The target is a histidine kinase from Leucobacter.

Target sequence: MSTARSVSGELILAVADQDAAKIHTLLHEIATGHLNATTVILELAAACAGLAELARGEGWRDQMNLAILATQVDSQLDDTIRSEGME

Starting minibinder sequence: MKLSKEERRQELKLIAILVLAIVNNALYKLVKNESIESIEALGDAAEALEKEAKKIVEEDDDVDEEDKNIVLFIRIMKNFLKTPIIDKKN

Structure prediction before any mutation:
């Protein structure tokens, strides 16, 4: 019985095992609409938060906030390049 | 062949899924104290996927806020993976 939670877990394992064939199979099931992609995203995000706490401790939230700030800088640079008349 | 708006949305979501799977794998490697080189390779993979997502939204005029938010999320997760790590052990 395939669920978003089980597929998310299988995908994490497949990436860890570098199992390209399994990764492609799992992504194909999502791509064909068999599973809701947004639900899989939410399951993986929840797993990410748990692992981030294990890997980086209580400071993982600060590390996430730094990533958000870095993303704002990246987006502003991209916008600056576009507003200079580039496509 | 051009993708419909729904197909573009789905492709962005699949990229986000891959980036999240990569981030989860990298965090797992950090928990196991695996080499920095293997984590950097995952960061490079996430960055390549982020560039693909950016290209998708830059090539289309019919991009809405949800598509932009998915790309932003991918960028956040890529940057989370590439952000300097505070040493969890002294």
């Amino acid at each position: 019985m395939s669920t978003a939670r089980s597929v998310s877990g299988e995908l994490i394992l497949a990436v860890a095992d570098q199992d390209a064939a399994k990764i492609h199979t799992l992504l194909h099931e999502i791509a064909t609409g068999h599973l809701n992609a947004t639900t899989v995203i939410l399951e993986l995000a929840a797993a990410c938060a748990g692992l981030a706490e294990l890997a980086r401790g209580e400071g993982w939230r600060d590390q996430m906030n730094l990533a958000i700030l870095a993303t704002q800088v990246d987006s502003q640079l991209d916008d600056t390049i576009r507003s200079e008349g580039m496509e | 062949m051009k993708l419909s708006k729904e197909e573009r949305r789905q492709e962005l979501k699949l990229i986000a899924i891959l980036v999240l799977a990569i981030v989860n794998n990298a965090l797992y490697k950090l928990v196991k104290n695996e080499s920095i080189e293997s984590i950097e390779a995952l960061g490079d993979a996430a960055e390549a996927l982020e560039k693909e997502a950016k290209k998708i939204v830059e090539e289309d005029d019919d991009v809405d806020e949800e598509d932009k938010n998915i790309v932003l999320f991918i960028r956040i997760m890529k940057n989370f993976l590439k952000t300097p790590i505070i040493d969890k052990k002294n």

All structures and binding effects described here are computed predictions, and none has been measured.

## Lys13 and Leu27

Binder Lys13 rests on target Ala37 and Ile41 and hydrogen-bonds to Thr38, while binder Leu27 meets target Cys48, Leu51 and Ala52. Is a candidate changing lysine 13 to serine and leucine 27 to methionine worse than the starting design, our first reference?

Yes, it is predicted to be worse. Serine loses the hydrogen bond and most of the packing, and methionine loses Cys48. Either loss could be responsible, and neither edit is kept.

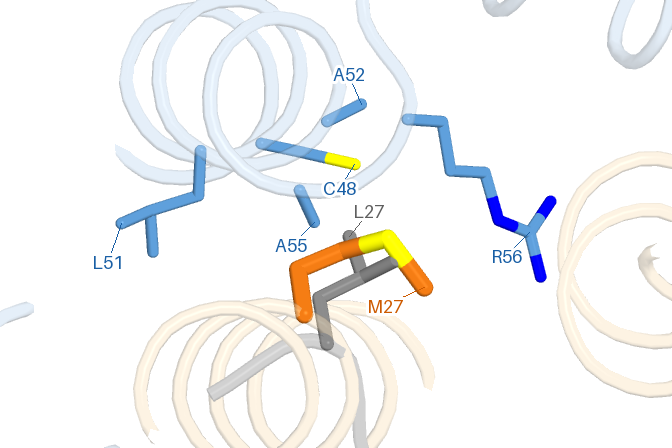
Leucine 27 to methionine, with the old side chain gray, the new one orange, and target residues including Cys48, Leu51 and Ala52 blue. Here and below, any dashes link polar atoms that lie close in one sampled model; the text follows the consensus of the predictions, so the two can differ.

## Leu14 and Arg75

Binder Leu14 touches target Ile30 and Ala31. Binder Arg75 hydrogen-bonds to target Asp74 and Ser75 and forms a salt bridge with Asp78. How do leucine 14 to alanine and arginine 75 to lysine affect the design?

This candidate probably underperforms the reference and is dropped. Alanine only grazes target Leu27, and lysine settles on target Thr71 without arginine's polar bonds. Lost nonpolar packing, lost polar bonds or both may explain the decline.

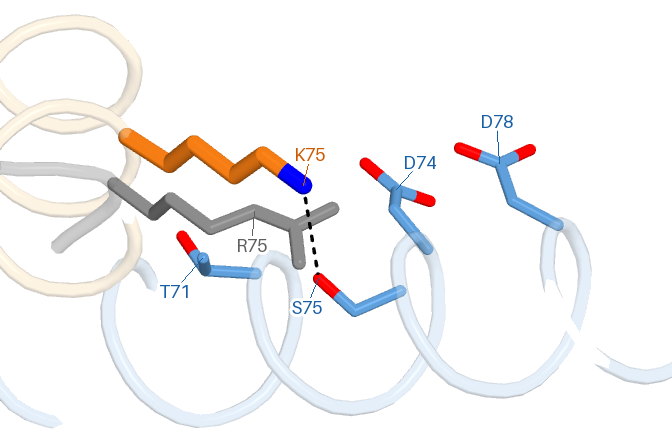
Arginine 75 to lysine beside target Thr71, Asp74, Ser75 and Asp78.

## Leu18 and Leu20

In the binder's first helix, Leu18 hardly reaches target Ile23 and Leu27, and Leu20 lies against target Ile41 and Leu44. Are leucine 18 to tyrosine and leucine 20 to phenylalanine expected to increase affinity?

No, a decrease is expected, so the reference stands. Tyrosine meets target Val15 and Ile23, and phenylalanine adds target Ala45 and Cys48. These added contacts do not explain the result.

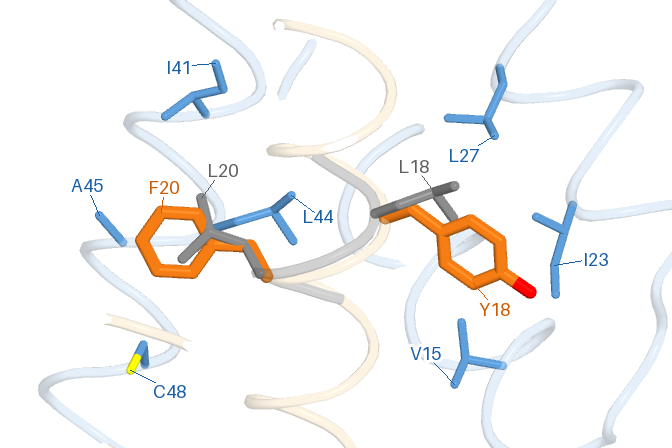
Leucine 18 to tyrosine and leucine 20 to phenylalanine among target Val15, Ile23, Ile41 and Leu44.

## Ile17 and Lys88

Binder Ile17 nestles among target Ile30, Ala37, Val40, Ile41 and Leu44, whereas binder Lys88 just brushes target Ala55. True or false: isoleucine 17 to valine with lysine 88 to isoleucine strengthens binding?

False; predicted binding is essentially unchanged, and neither edit is adopted. Valine keeps Val40, Ile41 and Leu44, which may be the part of the patch that matters most. The new isoleucine finds no lasting partner.

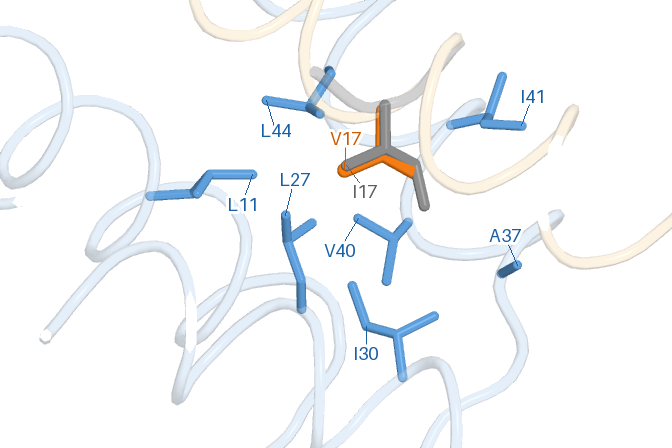
Isoleucine 17 to valine amid target Ile30, Ala37, Val40, Ile41 and Leu44.

## Leu72 and Thr83

On the binder's third helix, Leu72 contacts target Thr71, and Thr83 contacts target Leu66. True or false: leucine 72 to arginine with threonine 83 to isoleucine changes binding very little?

False; predicted binding improves, and this candidate becomes the reference. Arginine scarcely meets Thr71, while isoleucine covers target Leu66 and Ala67. A nonpolar side chain plausibly suits that surface better than a hydroxyl, although either edit could supply the gain.

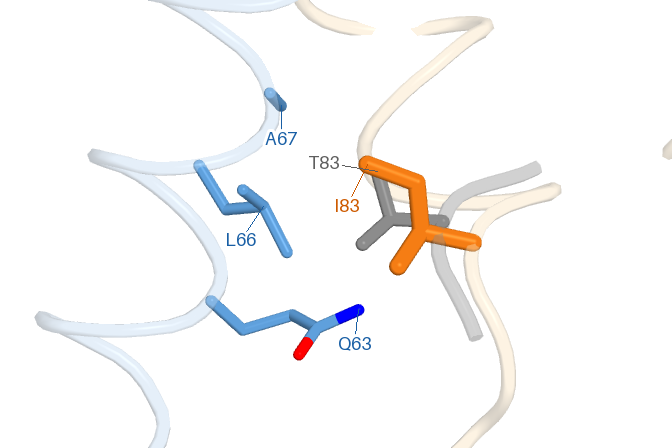
Threonine 83 to isoleucine near target Gln63, Leu66 and Ala67.

## Phe80 and Pro84

Binder Phe80 sits against target Ala52, Gln63 and Met64, and binder Pro84 has no consistent contact. Is a candidate changing phenylalanine 80 to glutamate and proline 84 to tyrosine worse than the reference?

Yes, it is modelled as worse and set aside. Glutamate retains only Met64. Tyrosine reaches target Arg56, which also gains a salt bridge from binder Asp87, but putting a charge where a ring fitted probably costs more.

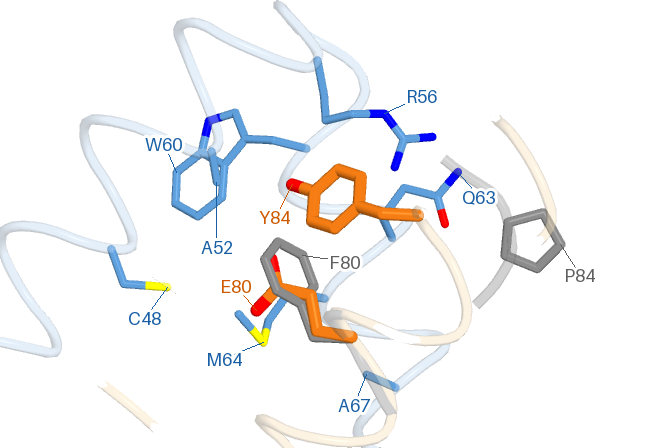
Phenylalanine 80 to glutamate and proline 84 to tyrosine near target Ala52, Arg56, Gln63 and Met64.

## Arg72 and Phe80

Binder Arg72 skims target Thr71, and binder Phe80 still meets target Ala52, Gln63 and Met64. How does the design fare with arginine 72 to lysine and phenylalanine 80 to tyrosine?

It probably falls short of the reference, which stays. Lysine remains peripheral. Tyrosine adds target Ala67 and Arg56, with a backbone hydrogen bond to the latter, while binder Ile85 loses that arginine. Burying the new hydroxyl may be costly, but the contacts do not settle it.

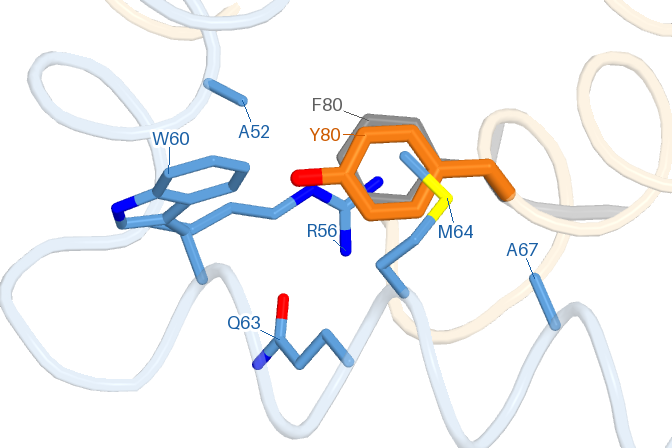
Phenylalanine 80 to tyrosine among target Ala52, Arg56, Gln63, Met64 and Ala67.

## Asn24 and Asn25

Binder Asn24 touches target Ile12, Ala47, Cys48 and Leu51 and hydrogen-bonds to the backbone of Leu44 and Cys48. Binder Asn25 touches target Val15 and Ala16 and bonds to the backbone of Ile12. Should asparagine 24 to alanine and asparagine 25 to alanine raise affinity?

Yes, an increase is expected, and both edits enter the reference. Binder Ala24 keeps target Ile12, and binder Ala25 keeps target Val15 and Ala16. Binder Val23 and Lys29 now reach target Cys48 and Ala16, respectively. On such a nonpolar surface, the amides' hydrogen bonds may not repay the cost of shedding water.

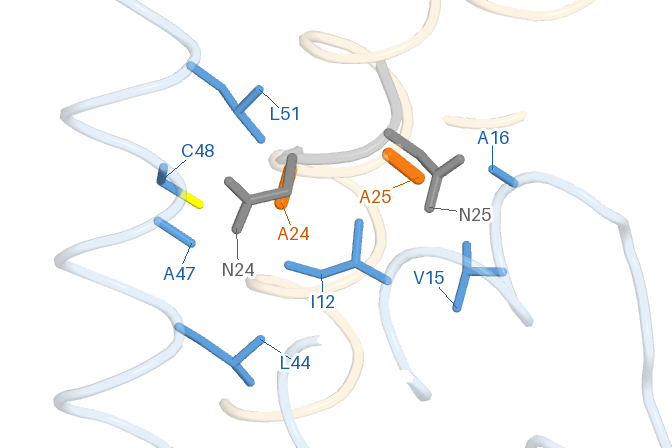
Asparagines 24 and 25 to alanine facing target Ile12, Val15, Ala16 and Cys48.

## Leu30 and Arg72

Binder Leu30 lies at the fringe of target Ala55 and Arg56, as binder Arg72 does with target Thr71. True or false: leucine 30 to methionine with arginine 72 to serine tightens binding?

False; computed binding stays about the same, and so the reference is retained. Methionine leans on Ala55, and serine hardly engages Thr71. Both positions seem to be tolerant edge sites.

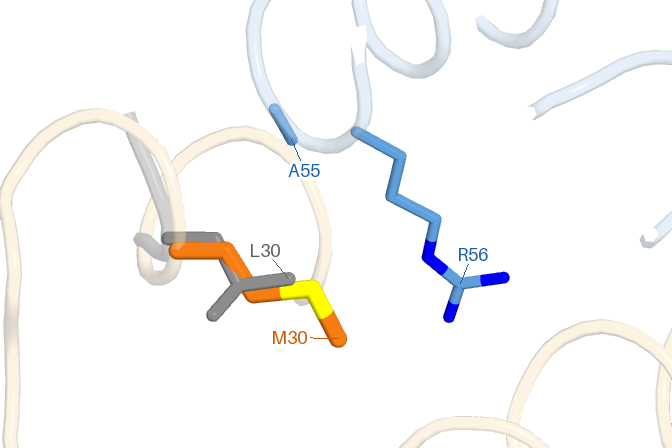
Leucine 30 to methionine beside target Ala55 and Arg56.

## Ala21 and Tyr28

Binder Ala21 faces target Leu11, and binder Tyr28 rests on target Ala16. True or false: alanine 21 to phenylalanine with tyrosine 28 to valine makes little difference?

False; predicted binding deteriorates sharply, and the candidate is discarded. Phenylalanine still meets Leu11 and valine meets target Leu51, but binder positions 25, 28 and 29 all lose target Ala16. A ring in place of a methyl group may wedge the helices apart, though the valine could contribute.

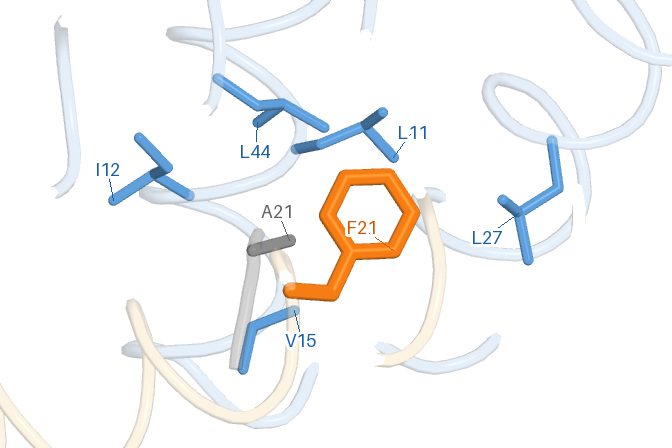
Alanine 21 to phenylalanine among target Leu11, Ile12, Val15 and Leu44.

## Glu11 and Ala25

Binder Glu11 has no regular partner on the target, while binder Ala25 touches target Val15 and Ala16. Does a candidate changing glutamate 11 to valine and alanine 25 to tyrosine bind worse than the reference?

No, it is predicted to be equivalent, and it is not carried forward. Valine stays unengaged and tyrosine keeps alanine's partners, although binder Lys29 loses target Ala16. Position 25 apparently has room for a ring.

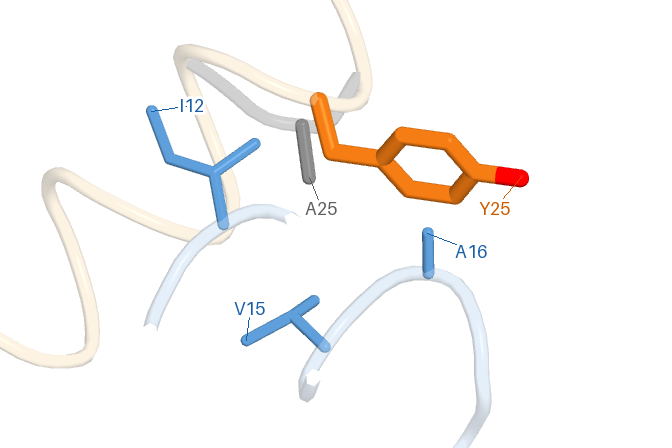
Alanine 25 to tyrosine near target Ile12, Val15 and Ala16.

## Ala24 and Arg72

Binder Ala24 contacts target Ile12, and binder Arg72 only brushes target Thr71. What do alanine 24 to serine and arginine 72 to methionine do to the design?

It probably matches the reference, which remains in place. Serine keeps Ile12, suggesting that a small polar group is tolerated. Methionine lies on target Thr71 and Ser75, but binder Arg75 loses its hydrogen bond to that serine, perhaps an even trade.

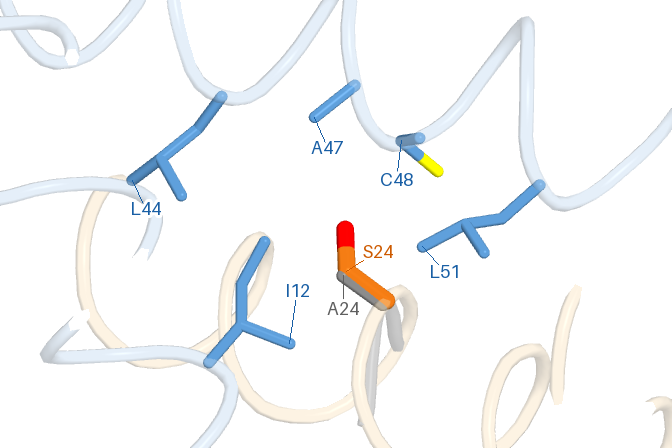
Alanine 24 to serine beside target Ile12, Leu44 and Cys48.

## Tyr28 and Lys54

Binder Tyr28 touches target Ala16, and Lys54, on the binder's second helix, forms a salt bridge with target Asp78. Are tyrosine 28 to leucine and lysine 54 to isoleucine expected to increase affinity?

No; no real change is expected, and both are left behind. Leucine makes only glancing contact with target Leu13 and Leu51, and isoleucine trades the salt bridge for packing against target Leu77. Neither the ring nor this charge pair appears essential.

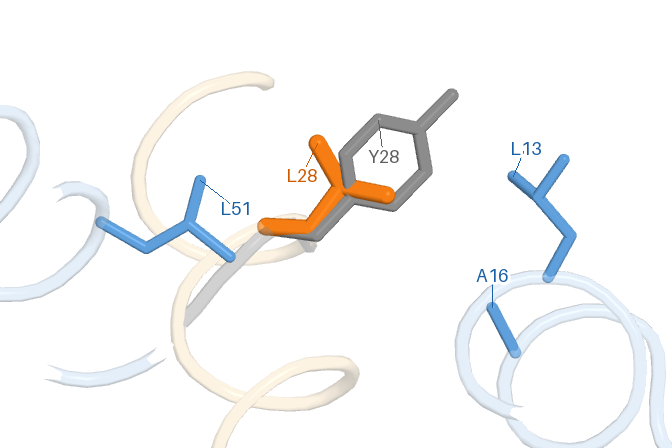
Tyrosine 28 to leucine near target Leu13, Ala16 and Leu51.

## Leu20 and Ile83

Binder Leu20 lies against target Ile41 and Leu44, and binder Ile83 against target Leu66. True or false: leucine 20 to phenylalanine with isoleucine 83 to alanine strengthens binding?

False; modelled binding is much the same, so the reference holds. Phenylalanine shifts to target Leu44 and Ala45, while alanine leaves Leu66 and grazes target Arg56. The edits may each be mild or may cancel. Tyrosine 18 now looks the likelier cause of the earlier setback involving phenylalanine 20, though the reference has changed since.

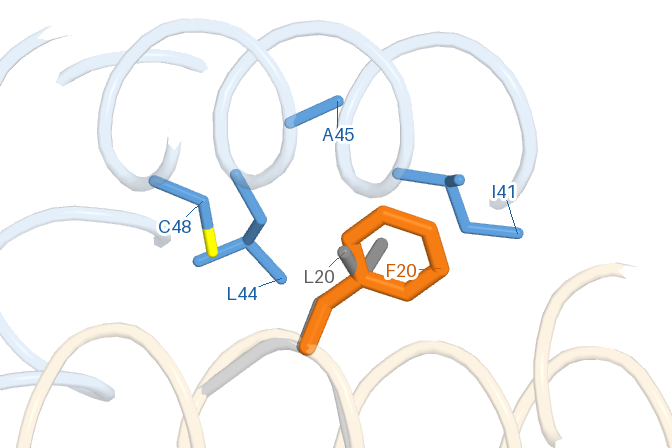
Leucine 20 to phenylalanine against target Ile41, Leu44, Ala45 and Cys48.

## Ala21 and Met77

Binder Ala21 meets target Leu11, and binder Met77 meets target Met64. True or false: alanine 21 to proline with methionine 77 to histidine leaves binding nearly unchanged?

False; predicted binding is far weaker, and neither edit survives. Proline adds target Ile12, Val15 and Leu44, but histidine loses Met64, and binder Lys13 lets go of target Ala37, Thr38 and Ile41. Proline cannot donate a backbone hydrogen bond and may distort the first helix; the lost methionine packing may also matter.

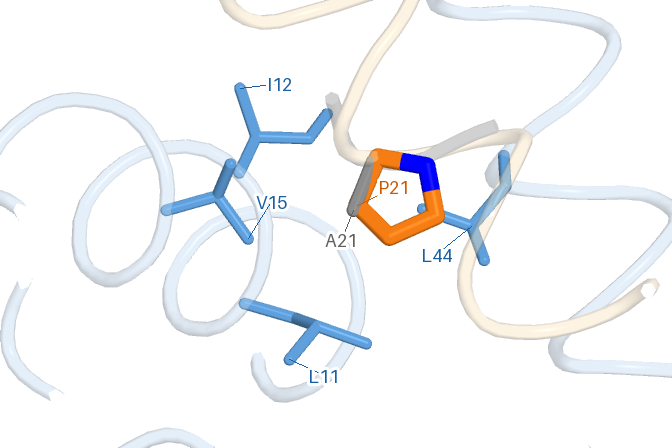
Alanine 21 to proline among target Leu11, Ile12, Val15 and Leu44.

## Gln10 and Pro84

Binder Gln10 hydrogen-bonds to the backbone of target Ile30, and binder Pro84 lightly touches target Arg56 and Gln63. Is a candidate changing glutamine 10 to methionine and proline 84 to leucine worse than the reference?

No, it is predicted to be far better and becomes the new reference. Methionine settles on target Ala37. Leucine engages no more than proline does, but binder Ile83 gains target Gln63, and binder Asp87 forms a salt bridge with target Arg56. Nonpolar packing at position 10, a more regular third helix, or both could be responsible.

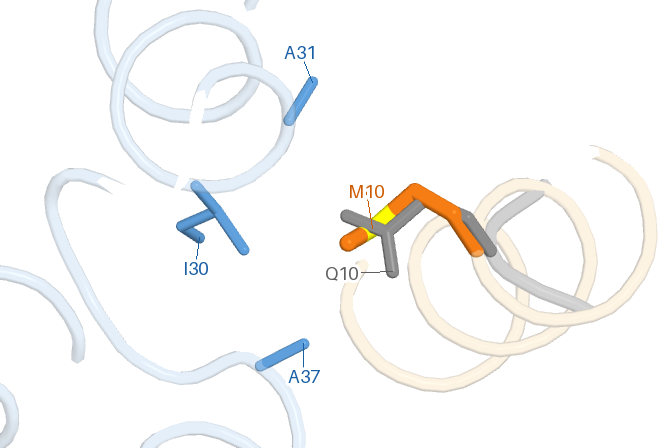
Glutamine 10 to methionine beside target Ile30, Ala31 and Ala37.

## Ala41 and Arg75

Binder Ala41 makes no persistent target contact, while binder Arg75 lies on target Asp74 and pairs with Asp78. How do alanine 41 to lysine and arginine 75 to lysine affect the design?

The candidate probably equals the reference and does not replace it. Binder Lys41 finds no partner, and binder Lys75 again turns to target Thr71. The salt bridge seems dispensable here, which hints that trimming binder Leu14 drives the second candidate's decline.

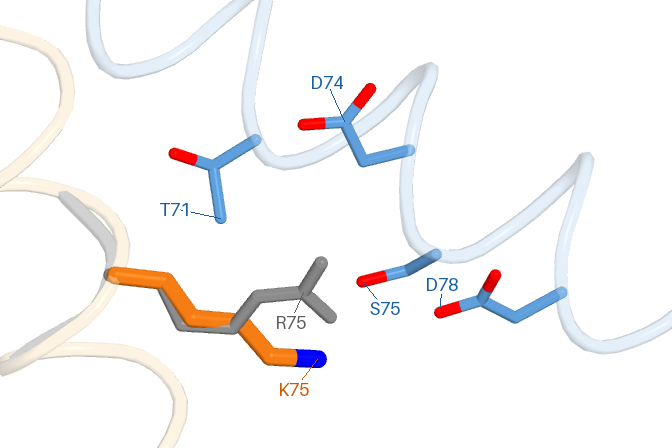
Arginine 75 to lysine near target Thr71, Asp74, Ser75 and Asp78.

## Val23 and Lys54

Binder Val23 touches target Cys48, and binder Lys54 pairs with target Asp78. Should valine 23 to alanine and lysine 54 to arginine increase affinity?

No; about the same affinity is expected, and the reference stays. Both new side chains make only faint contact with those partners, so these interactions probably contribute little.

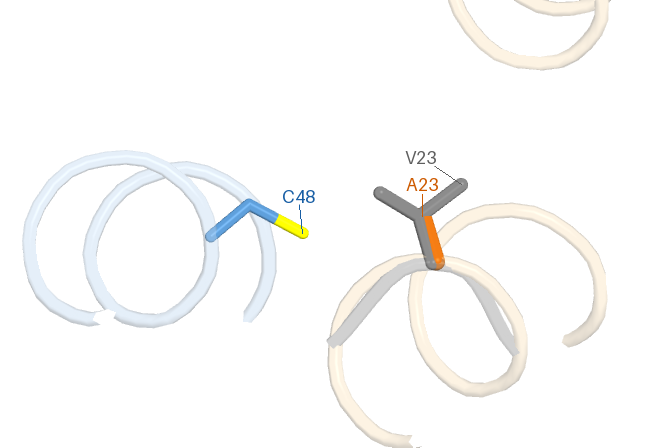
Valine 23 to alanine beside target Cys48.

## Ile76 and Leu84

Binder Ile76 rests on target Ile68 and Thr71, and binder Leu84 skims target Arg56 and Gln63. True or false: isoleucine 76 to methionine with leucine 84 to lysine strengthens binding?

False; predicted binding weakens, and the edits are dropped. Methionine adds target Met64 and Ala67. Lysine hydrogen-bonds to target Gln63 but brings a positive charge close to Arg56. Repulsion is a plausible cause, as is the cost of immobilizing a flexible methionine.

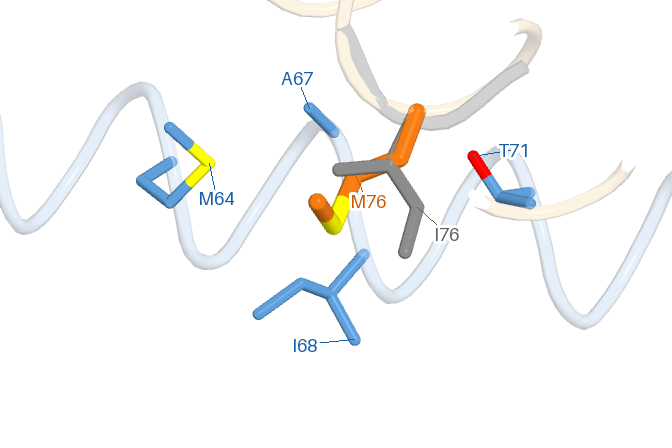
Isoleucine 76 to methionine among target Met64, Ala67, Ile68 and Thr71.

## What the predictions favor

The best design carries glutamine 10 to methionine, asparagines 24 and 25 to alanine, leucine 72 to arginine, threonine 83 to isoleucine and proline 84 to leucine. It is predicted to bind far better than the starting design, with a confidently modelled interface.

Final sequence: MKLSKEERRMELKLIAILVLAIVAAALYKLVKNESIESIEALGDAAEALEKEAKKIVEEDDDVDEEDKNIVRFIRIMKNFLKILIIDKKN

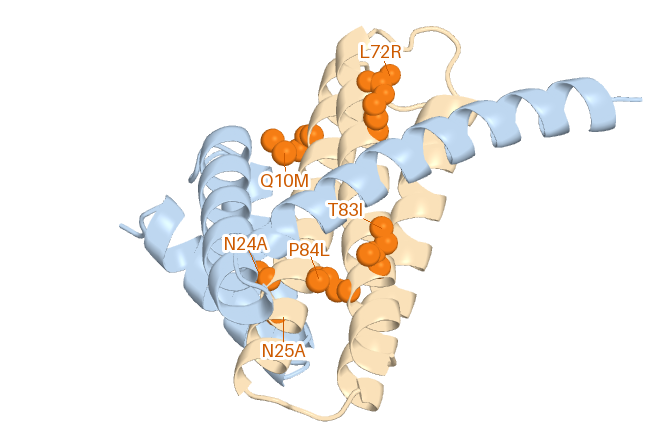
The final complex, with the target pale blue, the binder pale orange and the side chains that differ from the start as orange spheres.

The predictions favor a largely nonpolar face on the binder's first helix. Met10, Leu14, Ile17 and Leu20 cover the target from Ile30 to Leu44, with binder Lys13 hydrogen-bonding to target Thr38. Binder Leu27 and Val31 continue along target Cys48 to Ala55. Between these patches, binder position 21 fares best as alanine, and alanines at 24 and 25 outperform the asparagine pair.

On the binder's third helix, they favor hydrophobic Ile76, Met77, Phe80 and Ile83 against target Gln63 to Thr71, with leucine at binder position 84. Binder Asn79 hydrogen-bonds to target Thr71 and Asp74, and binder Asp87 pairs with target Arg56. Individual salt bridges to target Asp78 appear replaceable.

Because the edits come in pairs, the cautions are inferences: in the binder, avoid a ring or proline at 21, a charge or hydroxyl at 80, shortened side chains at 13 and 14, and a positive charge at 84 next to target Arg56.